Designing a nanobody against the gedE GST N-terminal domain

The target is the GST N-terminal domain of gedE, a glutathione S-transferase-like protein from Aspergillus terreus. Its binding site spans a short helix, the following loop and a nearby strand.

Target sequence: LLPIKVWGQGGPNPPRVAIILEELGLPYEFMPIQLSQVKEPEYLAINPNGRLPAIYDPNTDLTLWESGAIVEYLVERYDTAH

Starting nanobody: QVKLQESGGGLVQPGGSLRLSCASSVPVFSYAFTGWYRQAPGKQRELVAGILRDGTPTYADSVKGRFTISRDDAKNTVFLQMNSLTTEDTAVYYCNAGLQSGSALRRYWGQGTQVTVSS

Computed backbone of the complex, before any changes:
Amino acid sequence: LLPIKVWGQGGPNPPRVAIILEELGLPYEFMPIQLSQVKEPEYLAINPNGRLPAIYDPNTDLTLWESGAIVEYLVERYDTAH
Amino acid sequence: QVKLQESGGGLVQPGGSLRLSCASSVPVFSYAFTGWYRQAPGKQRELVAGILRDGTPTYADSVKGRFTISRDDAKNTVFLQMNSLTTEDTAVYYCNAGLQSGSALRRYWGQGTQVTVSS
């Protein structure tokens, strides 16, 4: 599997998205971005919602945002045990 | 299903101009970044120009001042005006757009249009 890109604010507490990626055993790359940057053209080209978190899954070629939707997607797509 | 159709390519002399169009079967261009990409023989596909959801344009350094991207939301079309063309601009040009559904984005490519700059 190619690593999933995760955009989020850096910090000591693991984000919800990272927790589910670890639980599913999925490879991922954390892309730290500051809140001051989320409305800049570089980030808006990736995520038109202009907020955090977001992911890009290169295995499905899909960009998603909003943490609840991301978790639902990851479980539905990658949770082969249940 | 999103269908993107590029047009406006062709053969042109160095220093000439072409205007490319990318028409969409559905309203798509006001939701996410739309880009024009090009691929020359033996090279990787590269972004040439893009337009953000809010209409803000971006350009590769190699085309700044010569190319202009624009968007007509009423016609579901994005344009690339290419001026002062050189043989280095010879490539197949592709349109790429994103369709948003809820909090997800999926991207689509057109079939490409050939641009050939030759004397």

Numbering is sequential along each chain, without an antibody scheme. All structures and outcomes are computed, with each substitution's effect inferred from a predicted interface rather than measured. Every round alters the working design, the best so far. Substituted residues always belong to the nanobody.

Round 1. Gly102 in CDR3 only grazes target Trp65. If Gly102Asp were made, would predicted binding suffer? Result: Yes, it would, and the working design stays. The model cannot place the variant reliably. An added negative charge may be unwelcome near a site that already carries acidic residues.

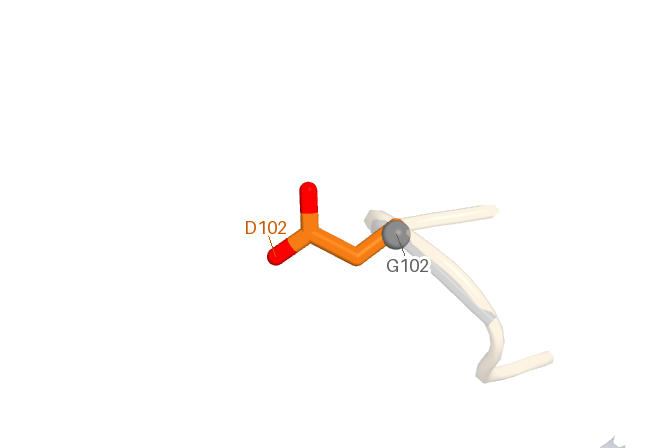
Gly102Asp, with no target residue near enough to draw; close-ups show old side chains in gray, new ones in orange and target residues in blue. Each close-up shows one of several predicted models, with close polar atoms joined by dashes; the text goes by what most predictions agree on, which may be fewer bonds.

Round 2. Leu52 in CDR2 rests against target Pro41 and Leu44. Is Leu52Phe a good or bad idea for predicted binding? Result: A bad idea; computed affinity drops sharply, and leucine stays. No dependable complex emerges. Phenylalanine is also hydrophobic, but its rigid ring may fit poorly against the helix.

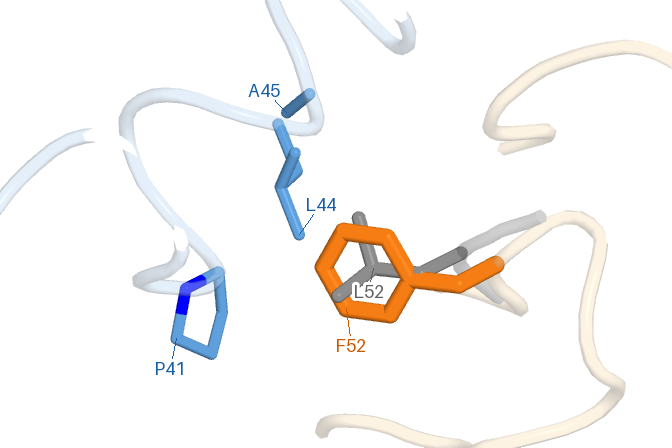
Leu52Phe with target Pro41, Leu44 and Ala45.

Round 3. In CDR3, Leu105 lies against target Trp65 and forms a backbone hydrogen bond with target Thr63, while Arg107 brushes target Ala45. Might a variant with Leu105Asn and Arg107His be expected to bind more poorly? Result: Yes, much poorer binding is expected, and both are dropped. Its placement is uncertain. Losing a hydrophobic side chain beside the tryptophan could be costly, though either substitution may be responsible.

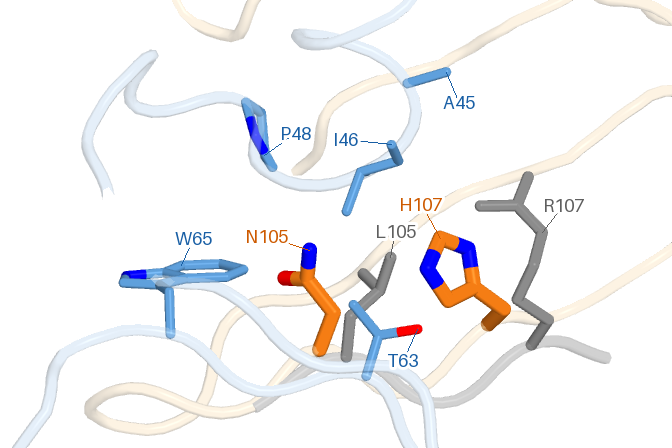
Leu105Asn and Arg107His with target Ala45, Ile46, Pro48, Thr63 and Trp65.

Round 4. Binder Leu52 still meets target Pro41 and Leu44. Does Leu52Trp improve, impair or maintain predicted binding? Result: It likely impairs binding severely and is discarded. The model finds no convincing arrangement. A second aromatic setback suggests limited room for rings here.

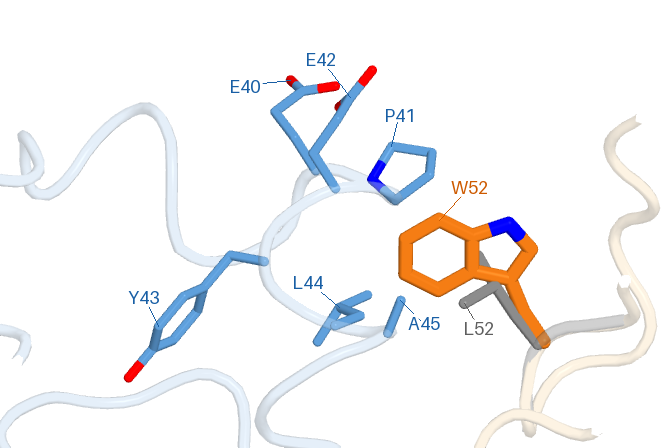
Leu52Trp, overlaid on the working design's pose, with target Glu40 through Ala45.

Round 5. Ser103 in CDR3 hydrogen bonds to the backbone of target Trp65 and touches Trp65 and Glu66; binder Leu105 contacts target Thr63 and Trp65. In the model, do Ser103Asp and Leu105Asn tighten or loosen the complex? Result: They loosen it greatly, and neither is kept. No trustworthy contacts can be read. Aspartate might repel Glu66, but the asparagine shared with round 3 could also explain the loss.

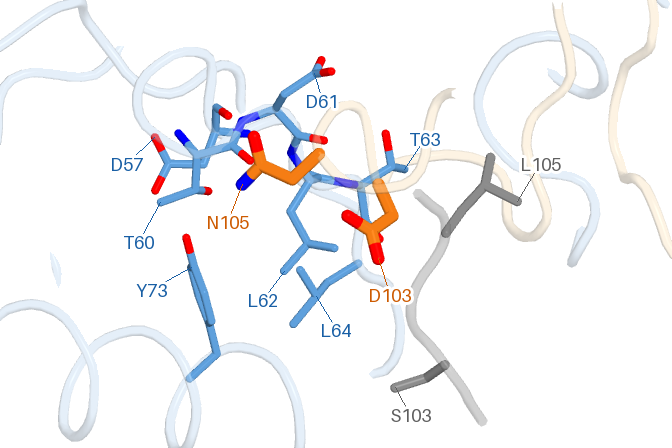
Ser103Asp and Leu105Asn, overlaid on the working design's pose, with target Asp57, Thr60 through Leu64, and Tyr73.

Round 6. Phe33 in CDR1 sits against target Ala45, and binder Leu52 against target Pro41 and Leu44. If Phe33Tyr and Leu52Phe were made, would predicted binding suffer? Result: Yes, badly, so both are set aside. The binding geometry is unresolved. Leu52Phe alone does comparable harm, leaving the effect of tyrosine's added hydroxyl unknown.

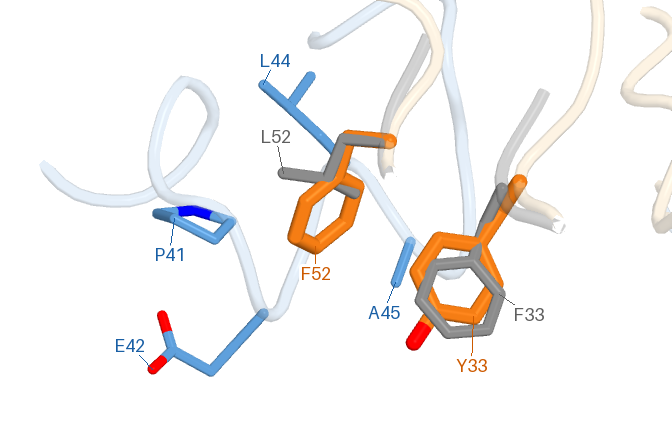
Phe33Tyr and Leu52Phe, overlaid on the working design's pose, with target Pro41, Glu42, Leu44 and Ala45.

Round 7. Phe29 in CDR1 has no consistent contact with the target. Is Phe29Ser a good or bad idea for predicted binding? Result: A good idea; computed affinity rises, and this becomes the working design. Serine makes no steady contact either, so the benefit seems indirect. Binder Ala104 now meets target Leu62, binder Leu105 reaches target Pro48, and binder Arg107 hydrogen bonds to the backbone of target Ile46. Binder Ser103 loses one hydrogen bond and its contact with target Glu66.

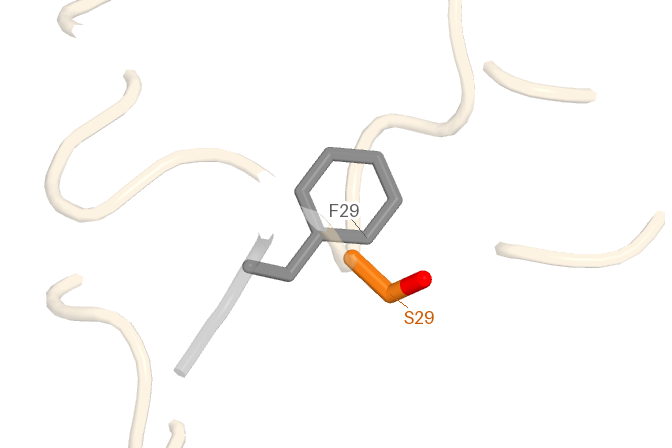
Phe29Ser, with no target residue near enough to draw.

Round 8. Gln100 and Ser103 in CDR3 both touch target Trp65, the serine also bonding to it backbone to backbone. Might Gln100Glu with Ser103Asn be expected to bind more poorly? Result: No; binding should be similar, and the working design stays. Those contacts survive, and the asparagine also reaches target Ala69. A main-chain hydrogen bond needs no particular side chain, which may explain the tolerance.

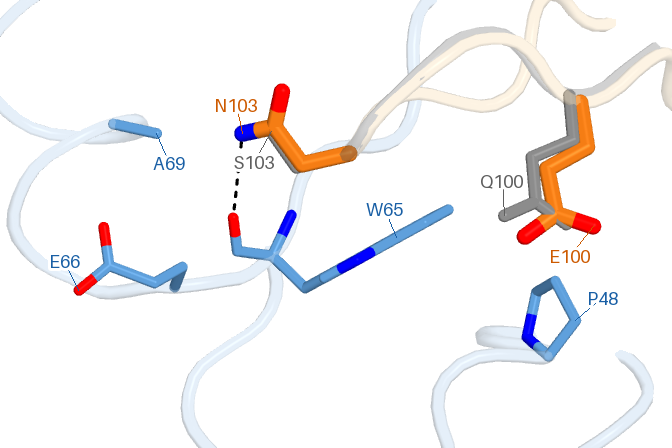
Gln100Glu and Ser103Asn with target Pro48, Trp65, Glu66 and Ala69.

Round 9. Pro57 in CDR2 only skims target Pro41. Does Pro57Glu improve, impair or maintain predicted binding? Result: It likely maintains binding and is not adopted. Glutamate is equally peripheral, so its charge probably matters little. Binder Ala104 loses contact with target Leu62 without evident cost.

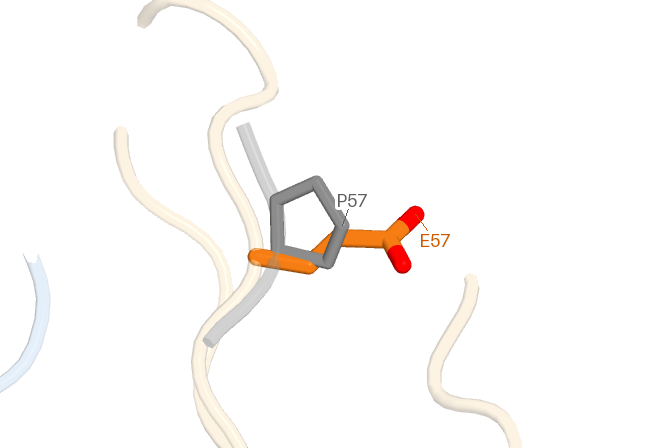
Pro57Glu, with no target residue near enough to draw.

Round 10. Binder Ser103 touches target Trp65 and bonds to its backbone. In the model, does Ser103Leu tighten or loosen the complex? Result: Neither; modelled binding is about the same, and serine stays. Leucine preserves both interactions and adds contact with target Glu66. Here too, the backbone appears to matter more than the side chain.

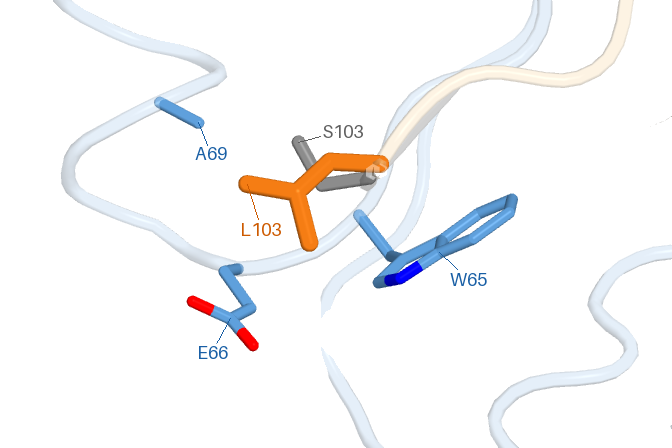
Ser103Leu with target Trp65, Glu66 and Ala69.

Round 11. Binder Leu52 contacts target Pro41 and Leu44, while binder Gly102 grazes target Trp65. If Leu52Phe and Gly102Arg were made, would predicted binding suffer? Result: Yes, and both are dropped. The ring keeps Leu44 but loses Pro41, and arginine remains marginal. Binder Ser103 regains target Glu66, while binder Trp109 loses a hydrogen bond to target Tyr56. Round 2 makes phenylalanine the likelier cause.

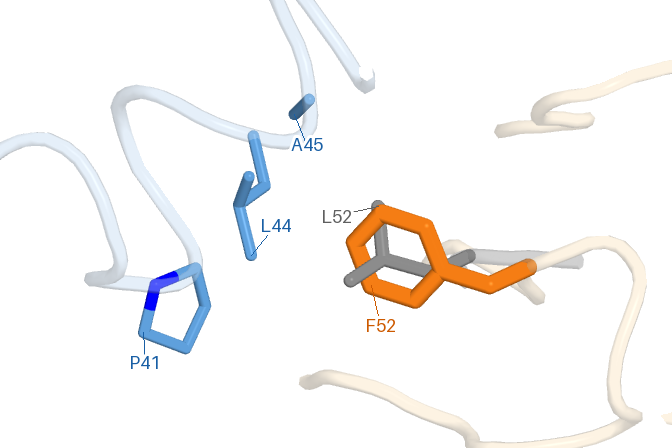
Leu52Phe with target Pro41, Leu44 and Ala45.

Round 12. Ala32 in CDR1 lightly touches target Pro48. Is Ala32Gly a good or bad idea for predicted binding? Result: A good idea; computed affinity rises, and glycine joins the working design. Its own contact stays slight, but removing the methyl group may let the nanobody settle differently. Framework Leu47 gains target Pro41, and binder Ser103 recovers its second hydrogen bond to target Trp65 and its contact with Glu66. Binder Arg106 loses target Leu62, and binder Arg107 loses target Tyr56 and Asp61.

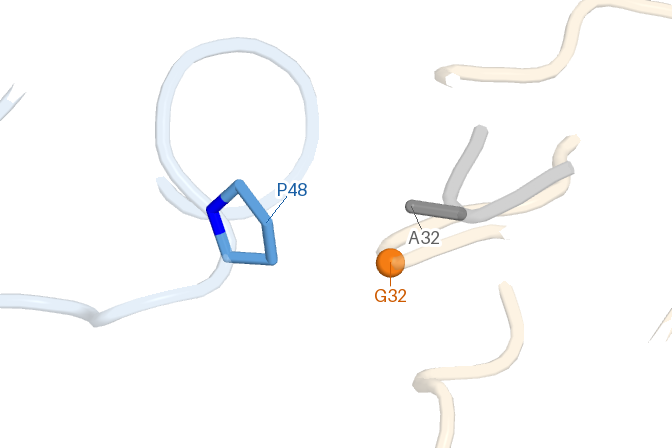
Ala32Gly with target Pro48.

Round 13. Binder Leu52 now nestles against target Leu44 and Pro48. Might Leu52Gln be expected to bind more poorly? Result: Yes, poorer binding is expected, and leucine stays. Glutamine hardly reaches either residue. Together with the aromatic variants, this suggests the patch needs both leucine's shape and its nonpolar character.

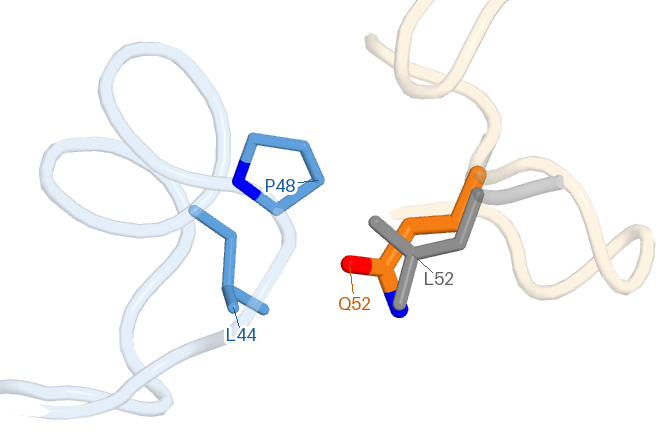
Leu52Gln with target Leu44 and Pro48.

Round 14. Binder Gly102 remains at the fringe of target Trp65. Does Gly102Lys improve, impair or maintain predicted binding? Result: It likely maintains binding and is not carried forward. Lysine stays peripheral, while binder Ala104, Arg106 and Arg107 gain contacts with target Leu64, Asp61 and Thr63, respectively. Positive charge may suit this position better than negative, although aspartate was tried in an earlier design.

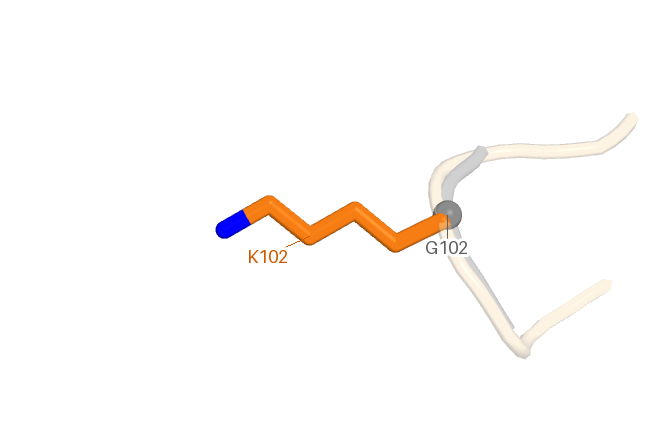
Gly102Lys, with no target residue near enough to draw.

Round 15. Thr58 in CDR2 leans on target Pro41, and Ala104 in CDR3 on target Leu62. In the model, do Thr58Gly and Ala104Val tighten or loosen the complex? Result: They tighten it, and both enter the working design. Glycine largely gives up Pro41, while valine spans target Leu62 and Leu64. Binder Arg106 regains target Leu62 but loses a hydrogen bond to the backbone of target Asp61. Fuller hydrophobic coverage is a plausible explanation, though neither substitution is tested alone.

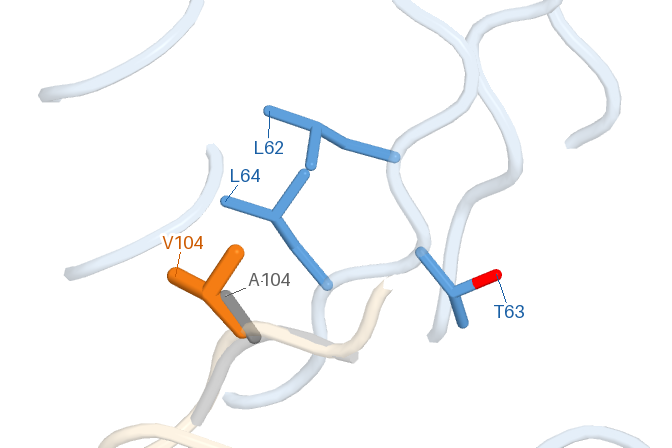
Ala104Val with target Leu62, Thr63 and Leu64.

Round 16. Binder Val104 covers target Leu62 and Leu64; binder Leu105 contacts target Pro48, Thr63 and Trp65. If Val104Asp and Leu105Phe were made, would predicted binding suffer? Result: Yes, severely, and neither is retained. The model offers no reliable fit. A charge against two leucines, a ring crowding its neighbors, or both could be responsible.

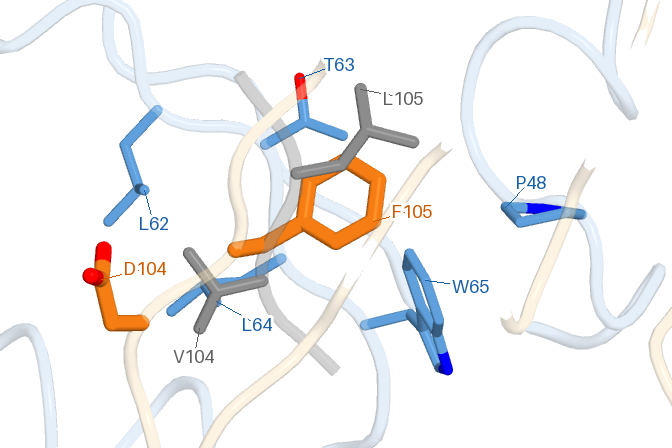
Val104Asp and Leu105Phe with target Pro48 and Leu62 through Trp65.

Round 17. Binder Leu52 meets target Leu44 and Pro48. Arg106 in CDR3 forms a salt bridge with target Asp61, hydrogen bonds to the Thr60 backbone and touches Leu62. Is Leu52Phe with Arg106His a good or bad idea for predicted binding? Result: A bad idea; computed affinity falls steeply, and the working design stays. The variant's position is uncertain. Shorter, mostly uncharged histidine probably cannot preserve the salt bridge, but phenylalanine alone might account for the decline.

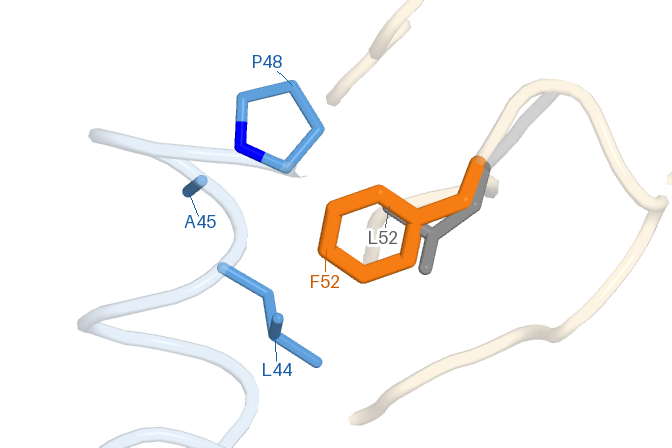
Leu52Phe, overlaid on the working design's pose, with target Leu44, Ala45 and Pro48.

The best design comes from round 15 and carries Phe29Ser, Ala32Gly, Thr58Gly and Ala104Val. Its interface is confidently modelled, and its predicted binding is far better than at the start.

Final nanobody: QVKLQESGGGLVQPGGSLRLSCASSVPVSSYGFTGWYRQAPGKQRELVAGILRDGTPGYADSVKGRFTISRDDAKNTVFLQMNSLTTEDTAVYYCNAGLQSGSVLRRYWGQGTQVTVSS

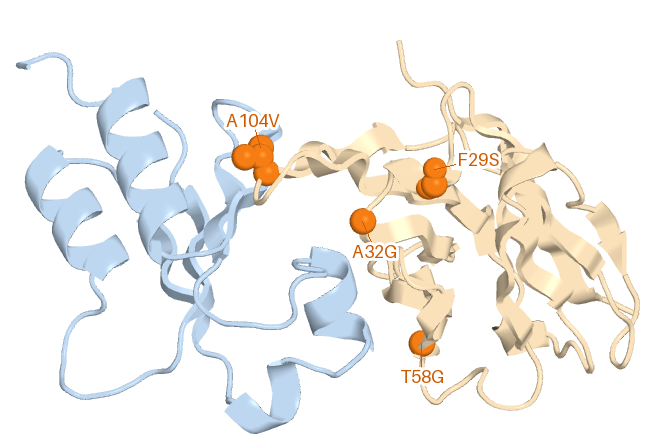
The final complex, with the target pale blue, the nanobody pale orange and side chains that differ from the start as orange spheres.

The predictions favor hydrophobic coverage of the target's helix and loop. Binder Leu52, the best-tested position, meets target Leu44 and Pro48, while binder Phe33 and Leu47 flank target Ala45. Along the strand, they favor nonpolar Val104 against target Leu62 and Leu64, and Leu105 against target Pro48 and Trp65. Binder positions 103 and 105 supply backbone hydrogen bonds to target Trp65 and Thr63, with 103 accepting varied side chains. Binder Arg106 pairs with target Asp61, and binder Arg107 bonds to the backbone of target Ala45 and Ile46, though neither arginine is tested alone.

Small residues are favored at binder positions 29 and 32, apparently for indirect reasons. The predictions argue against aromatic rings or glutamine at 52 and aspartate at 102. Aspartate at 104 and replacements for Leu105 also look risky, on evidence from paired substitutions only.